# A nanobody against a Streptomyces sigma factor

The nanobody covers a surface of helices and loops, partly hydrophobic and partly charged, on a sigma-70 family RNA polymerase sigma factor from Streptomyces. All structures and changes in binding described here are computed, not measured.

Target sequence, possibly a single domain: MTADPIAPLSEAAKRVAERLVFGDTDGAIAAHLYLSVHGVRSQLQAARRHVGCPPGASRAVLVHSLLIARHVDPPVCRRPAPHLDENEQRLLLALTRHSRNATIGAAIGVSPRDVRAEIDSLLAKTCADNTAHLLGLAHVWELLEDTASASAPSAAGPA

Starting nanobody: QVQLQESGGGLVQPGGSLRLSCAASGSISSNSAMGWYRQAPGKQREPVAISIGDVVTFYAEPVKGRFTISRDNAQNKVYLQMNSLKPEDTAVYYCWLRLYRGKSSSWGQGTQVTVSS

The two are predicted to dock like this:
Amino acid sequence: MTADPIAPLSEAAKRVAERLVFGDTDGAIAAHLYLSVHGVRSQLQAARRHVGCPPGASRAVLVHSLLIARHVDPPVCRRPAPHLDENEQRLLLALTRHSRNATIGAAIGVSPRDVRAEIDSLLAKTCADNTAHLLGLAHVWELLEDTASASAPSAAGPA
Amino acid sequence: QVQLQESGGGLVQPGGSLRLSCAASGSISSNSAMGWYRQAPGKQREPVAISIGDVVTFYAEPVKGRFTISRDNAQNKVYLQMNSLKPEDTAVYYCWLRLYRGKSSSWGQGTQVTVSS
């Protein structure tokens, strides 16, 4: 039994959210769905409220939130998962939680000024169009484990 | 297979506070969904508070502003701070986990919370 503790998105919000995982801009979504840009933005704000994201959350954080709450499916991608080094993995995980260069930089140990270069390098390596698309692909590739921890049943938990 | 163990339930007067704790066996990704459901006598089990990836937080309407969910991913624990408790909050509270890539849920055995004069 797969219980979803959060009610599903409205159909209107879901249609818009489904495009977001491909990294589409508001204008591209509006054109694809035959909506106004204001209508798209209204639906994205409804989606943010639905998943509990703050209004200023980045599109990447919103994509991640929608995917982990299982409101939308990840994008289709047939490319094999890239290998990410430890720093690249740390950046990828920071993008799931942090929306501004200052907080991303703090999370990965670089200055806010250097964060953009690190993001651009990761986008190039993954062939992602932007960080929202990158997080969609990260879900496809199952790259969002936040520790080197094994899924192994280690001795950490008392019964 | 993850096992969940709740603690912190008990008897408290209206207006009081309790903090529930749940420990999970094994290593749990911070992107997993963890939280709390409750079941009052004669009622269906209902969600109370859910944290997914530390960026998605759900609170049932009757508890908003009074209950706070938090996670300690290093210790594989989730907490429910329950303030301003009311008799309507009386229920068995269950820890709940859905692993990041899992299709099924894991449940604790439950801890009784009773709010009564």

Residues are numbered sequentially along each chain, not by an antibody scheme. Every change is made in the binder, and each mutant is compared with the template, the best design so far.

## 1. N31→F/I50→L/V56→W

Problem: What does N31→F/I50→L/V56→W do across CDR1 and CDR2?

Solution: It is predicted to destabilize the complex. F31 trades hydrogen bonds to target H64, R97 and L144 for packing, L50 leaves target P5, and W56 leaves target S65 and I68. The binder shifts, perhaps to accommodate the rings, though no single change can be blamed.

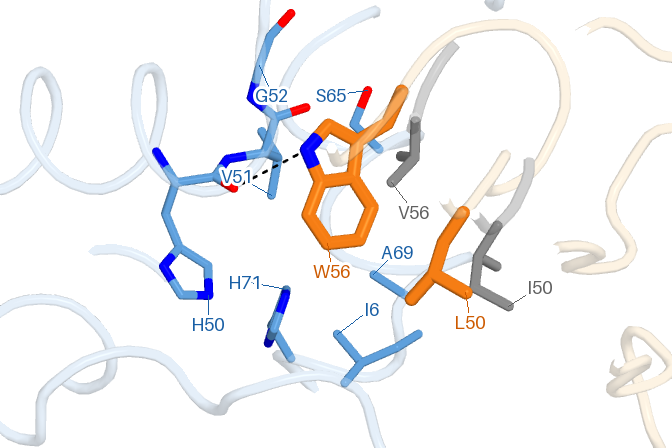
V56→W and I50→L near target I6, V51 and S65, with old side chains gray, new ones orange and target residues blue. Dashes in these pictures mark polar contacts in a single prediction; only those that persist from model to model count as bonds in the text.

## 2. F58→K/R101→E

Problem: How does F58→K/R101→E, altering charges in CDR2 and CDR3, fare?

Solution: Predicted affinity is lower. R101 forms salt bridges with target E142 and E145, whereas E101 probably repels them. K58 also gives up the packing against target I6.

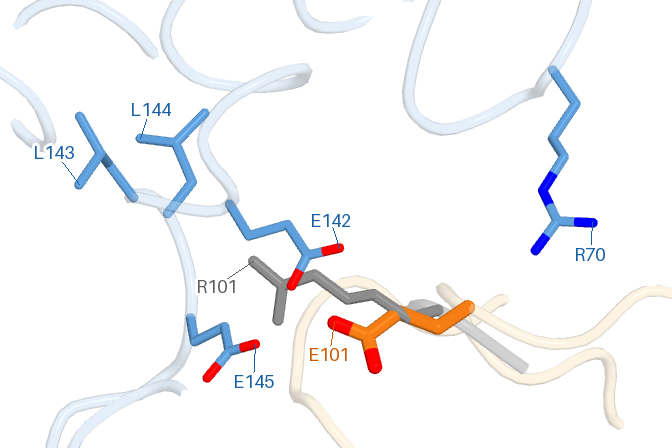
R101→E beside target E142 and E145.

## 3. F58→Y

Problem: What comes of adding a hydroxyl with F58→Y?

Solution: The change is computed to be favorable, and this mutant becomes the template. Y58 only grazes target P5 and I6, so its own contacts do not explain the gain. Elsewhere, binder N31 meets target I68, and the backbone of binder L99 hydrogen-bonds to target R70.

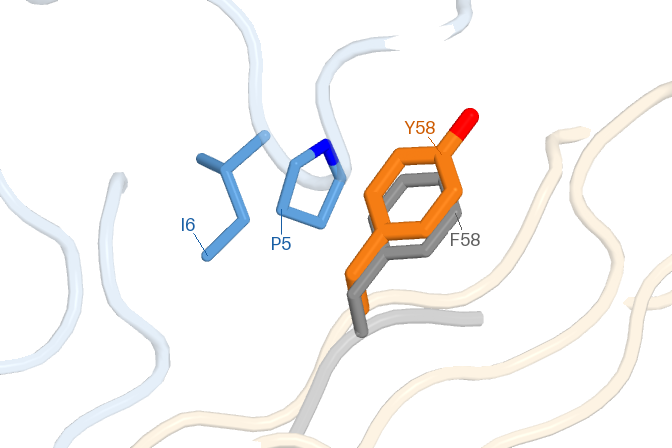
F58→Y beside target P5 and I6.

## 4. G102→E

Problem: What happens when G102→E puts an acid in CDR3?

Solution: The mutant is a far poorer predicted binder. The backbone hydrogen bond to target R70 survives, but the nanobody moves and loses contacts with target P5, S65 and D146. The local contacts leave the cause unclear.

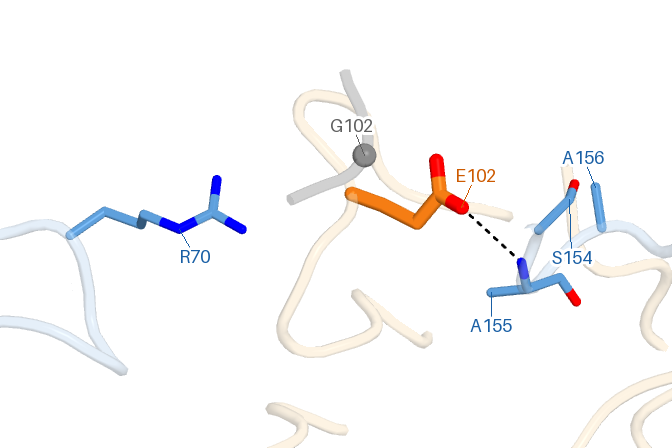
G102→E near target R70 and A156.

## 5. V55→I/R101→Y

Problem: What is the effect of V55→I/R101→Y?

Solution: The pair is expected to hurt. In CDR2, residue 55 moves from target V61 and S65 to R97. Y101 hydrogen-bonds to the target backbone but cannot form salt bridges with target E142 and E145, a plausible cost.

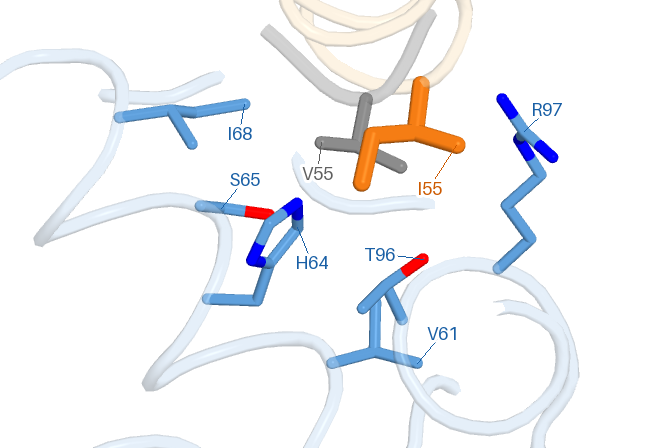
V55→I among target V61, S65 and R97.

## 6. V56→D

Problem: How does the interface respond to V56→D?

Solution: Predicted affinity is far lower, and the binder cannot be placed reliably. V56 rests against target V51, S65, I68 and A69. Burying a carboxylate in this mostly nonpolar patch would likely strip away its water with little compensation.

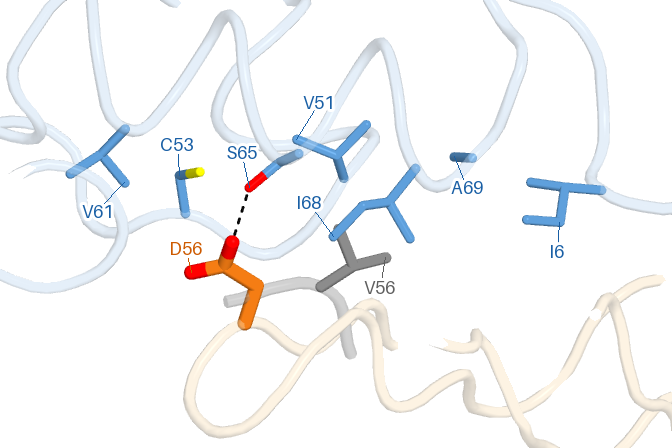
V56→D with target V51, S65, I68 and A69.

## 7. N31→D

Problem: What if N31→D turns an amide into an acid?

Solution: This is computed to be strongly unfavorable, leaving no dependable binding arrangement. N31 hydrogen-bonds to target H64 and the backbone of target L144. Aspartate lacks the amide's hydrogen-bond donor and may be repelled by the target's nearby E145 and D146.

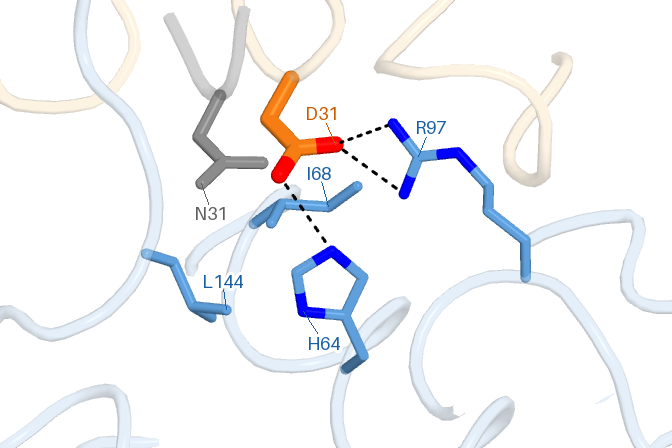
N31→D with target H64, I68 and L144.

## 8. V56→M

Problem: What does the longer side chain of V56→M bring?

Solution: It is predicted to destabilize the complex. M56 keeps target V51 and A69 but loses S65 and I68, suggesting that shape matters here as well as hydrophobicity.

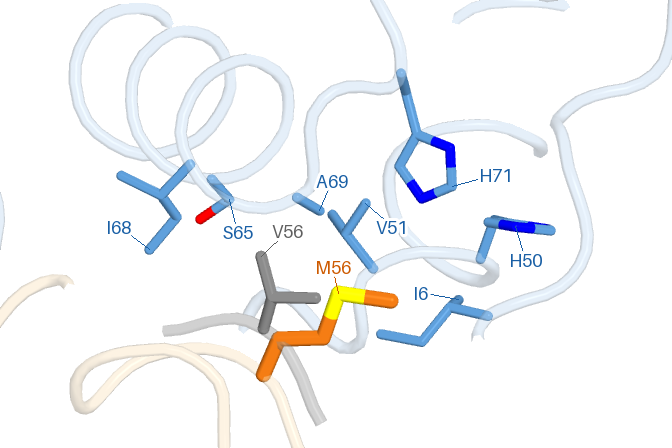
V56→M among target V51, S65, I68 and A69.

## 9. N31→L/V55→I/R101→Y

Problem: How does N31→L/V55→I/R101→Y, spanning all three CDRs, compare?

Solution: It is a poorer predicted binder. L31 lies against target L144 without hydrogen bonds, I55 reaches target T96 and R97, and Y101 forfeits the salt bridges. The binder also shifts, and the three contributions cannot be separated.

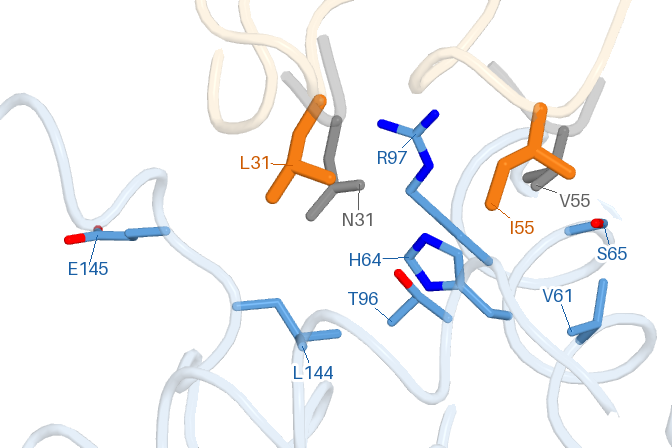
V55→I and N31→L near target T96, R97 and L144.

## 10. S29→N/V56→I/K103→P

Problem: What follows from S29→N/V56→I/K103→P?

Solution: Predicted affinity is higher, and all three changes join Y58 in the template. Residue 29 switches its hydrogen bond from target D146 to E145. I56 keeps target V51, S65 and I68 and exchanges A69 for P5. Residue 103 has no lasting contact before or after. Isoleucine may fill the patch while preserving valine's branching, but the credit belongs to the set.

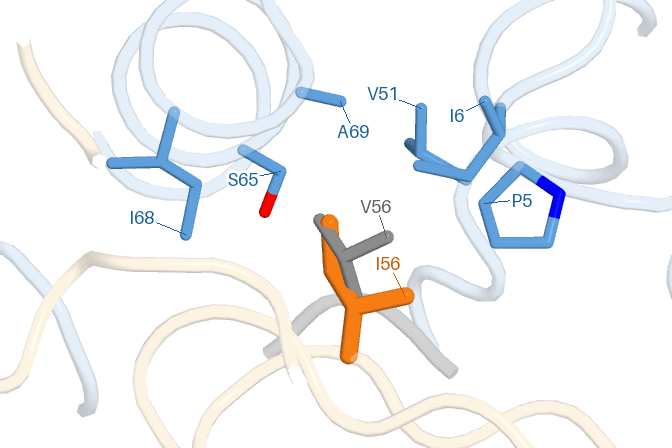
V56→I among target P5, V51, S65 and I68.

## 11. I50→A

Problem: What does trimming a CDR2 side chain with I50→A do?

Solution: It is expected to hurt greatly. Residue 50 slips from target I6 to P5 as the nanobody moves, and binder I52 and I56 both lose target P5. New hydrogen bonds elsewhere apparently cannot replace the hydrophobic bulk.

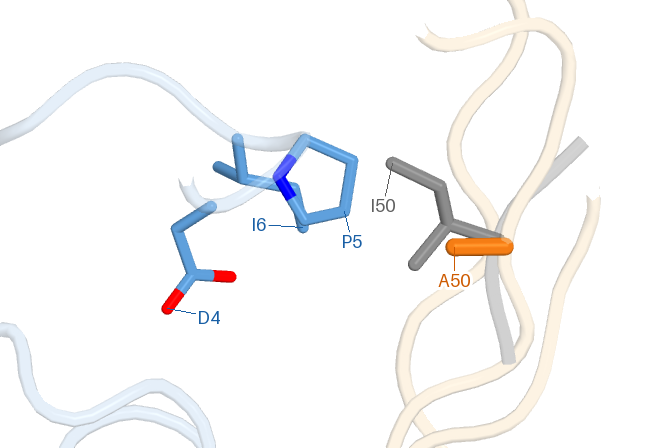
I50→A beside target D4, P5 and I6.

## 12. R101→Y/G102→E/S104→D

Problem: How does CDR3 perform with R101→Y/G102→E/S104→D?

Solution: The set is computed to be unfavorable. Y101 still touches target E142 and E145, but the salt bridge to E145 is gone. E102 retains the backbone bond to target R70, and residue 104 remains without a stable contact. A more negative loop probably suits this acidic stretch poorly.

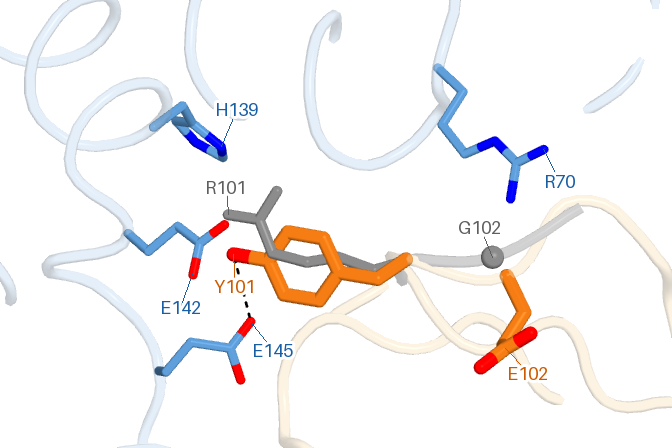
R101→Y and G102→E near target R70, E142 and E145.

## 13. V55→I/G102→E

Problem: What results from the pairing V55→I/G102→E?

Solution: Predicted affinity is about the same, so the template stays. I55 adds target R97 to its contact with I68, E102 keeps the bond to target R70, and the binder picks up the target's tail at A156 and A159. Either I55 or the newer template may offset the penalty seen in mutant 4.

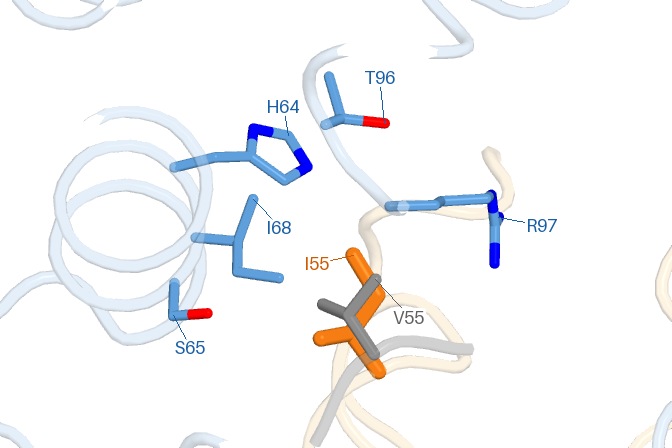
V55→I near target I68 and R97.

## 14. I56→P

Problem: What happens when I56→P places proline in CDR2?

Solution: It is predicted to destabilize the complex severely. Residue 56 loses target P5, V51, S65 and I68, touching only G52 in a shifted complex. Proline's ring probably fills the patch poorly and may distort the loop.

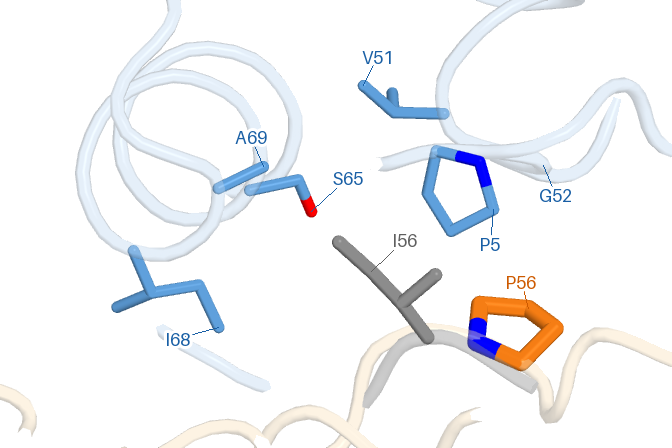
I56→P with target P5, V51, G52 and I68.

## 15. Y58→L/G102→L

Problem: How do the two leucines of Y58→L/G102→L fare?

Solution: Predicted affinity is much lower. In this template Y58 lies against target A3, D4 and P5, whereas L58 merely brushes target H50 and V51. L102 keeps the bond to target R70, yet the binder shifts. Losing the ring, the glycine or both could be responsible.

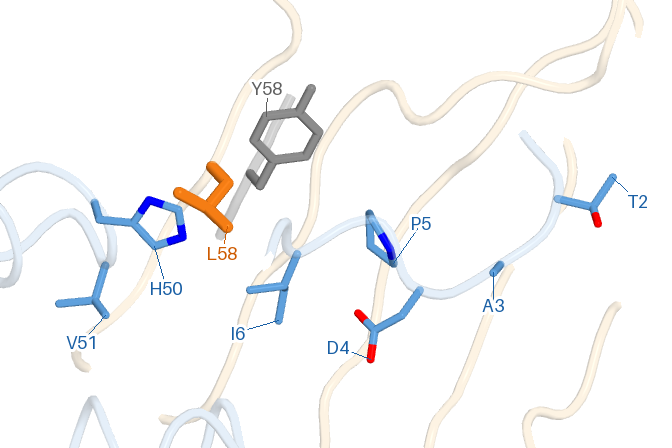
Y58→L near target A3, D4, P5 and H50.

## 16. W96→N/L99→R

Problem: What does a more polar CDR3, W96→N/L99→R, produce?

Solution: It produces a much poorer predicted binder. N96 loses tryptophan's packing against target I6, and R99, like leucine, only skims target R70. Binder R98 also loses contacts with target A69 and R70. Lost packing and extra positive charge near an arginine may both contribute.

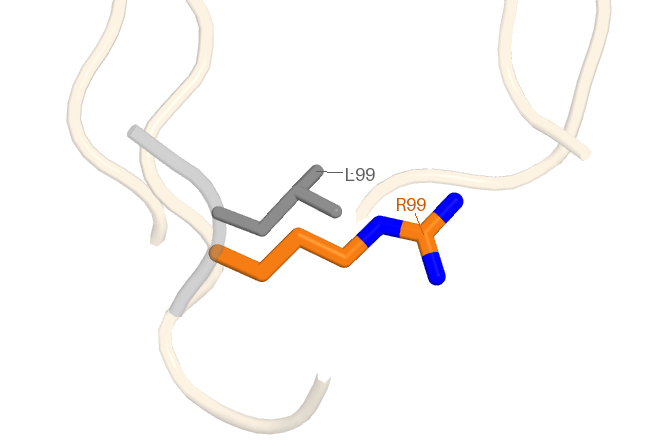
L99→R, with no target residue close enough to be drawn.

## 17. N31→L/V55→I

Problem: What does N31→L/V55→I do on the current template?

Solution: It is predicted to stabilize the complex, and both changes are kept. L31 replaces a hydrogen bond to target L144 with packing and stays against target I68. I55 extends from target I68 to T96 and R97. Mutant 9 contains the same pair, but with R101→Y and an earlier template, so either difference could explain the contrast.

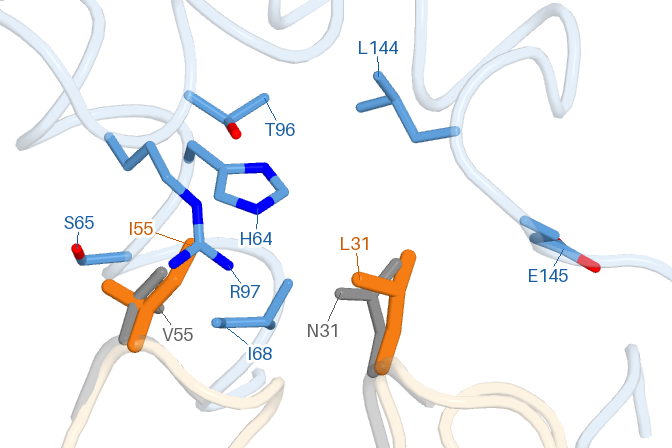
V55→I and N31→L among target I68, T96, R97 and L144.

## What the target wants

Mutant 17 is the best design overall. It carries S29→N/N31→L/V55→I/V56→I/F58→Y/K103→P and is a far better predicted binder than the start, with a confidently modelled interface.

Final nanobody: QVQLQESGGGLVQPGGSLRLSCAASGSINSLSAMGWYRQAPGKQREPVAISIGDIITYYAEPVKGRFTISRDNAQNKVYLQMNSLKPEDTAVYYCWLRLYRGPSSSWGQGTQVTVSS

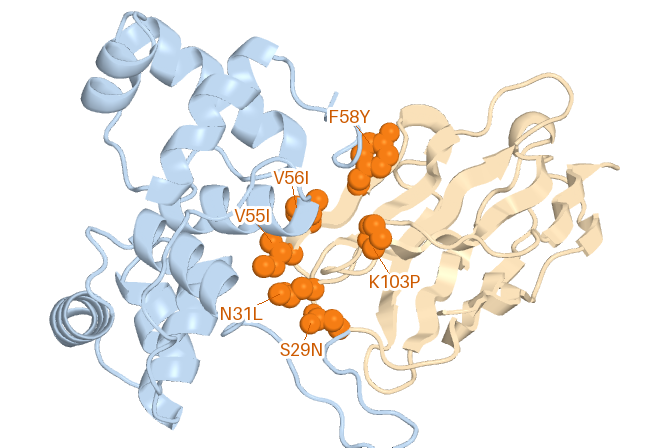
The whole final complex, with the target pale blue, the binder pale orange and side chains that differ from the start as orange spheres.

The predictions favor branched hydrophobic side chains at binder positions 31, 50, 52, 55 and 56, covering target P5, I6, V51, I68 and L144. They favor aromatic Y58 and W96 against the target's N-terminal segment. Around this core, binder N29, S30 and Y100 hydrogen-bond to target E145, D146 and H139 respectively, and the CDR3 backbone engages target R70. Positively charged binder R101 pairs with target E142 and E145, and glycine remains the safest choice at 102.

The predictions argue against acids at binder positions 31, 56 and 101, against shrinking I50, and against methionine or proline at 56. Tryptophan at 56, tyrosine at 101 and loss of the rings at 58 or 96 also look unfavorable, although these are tested only alongside other changes.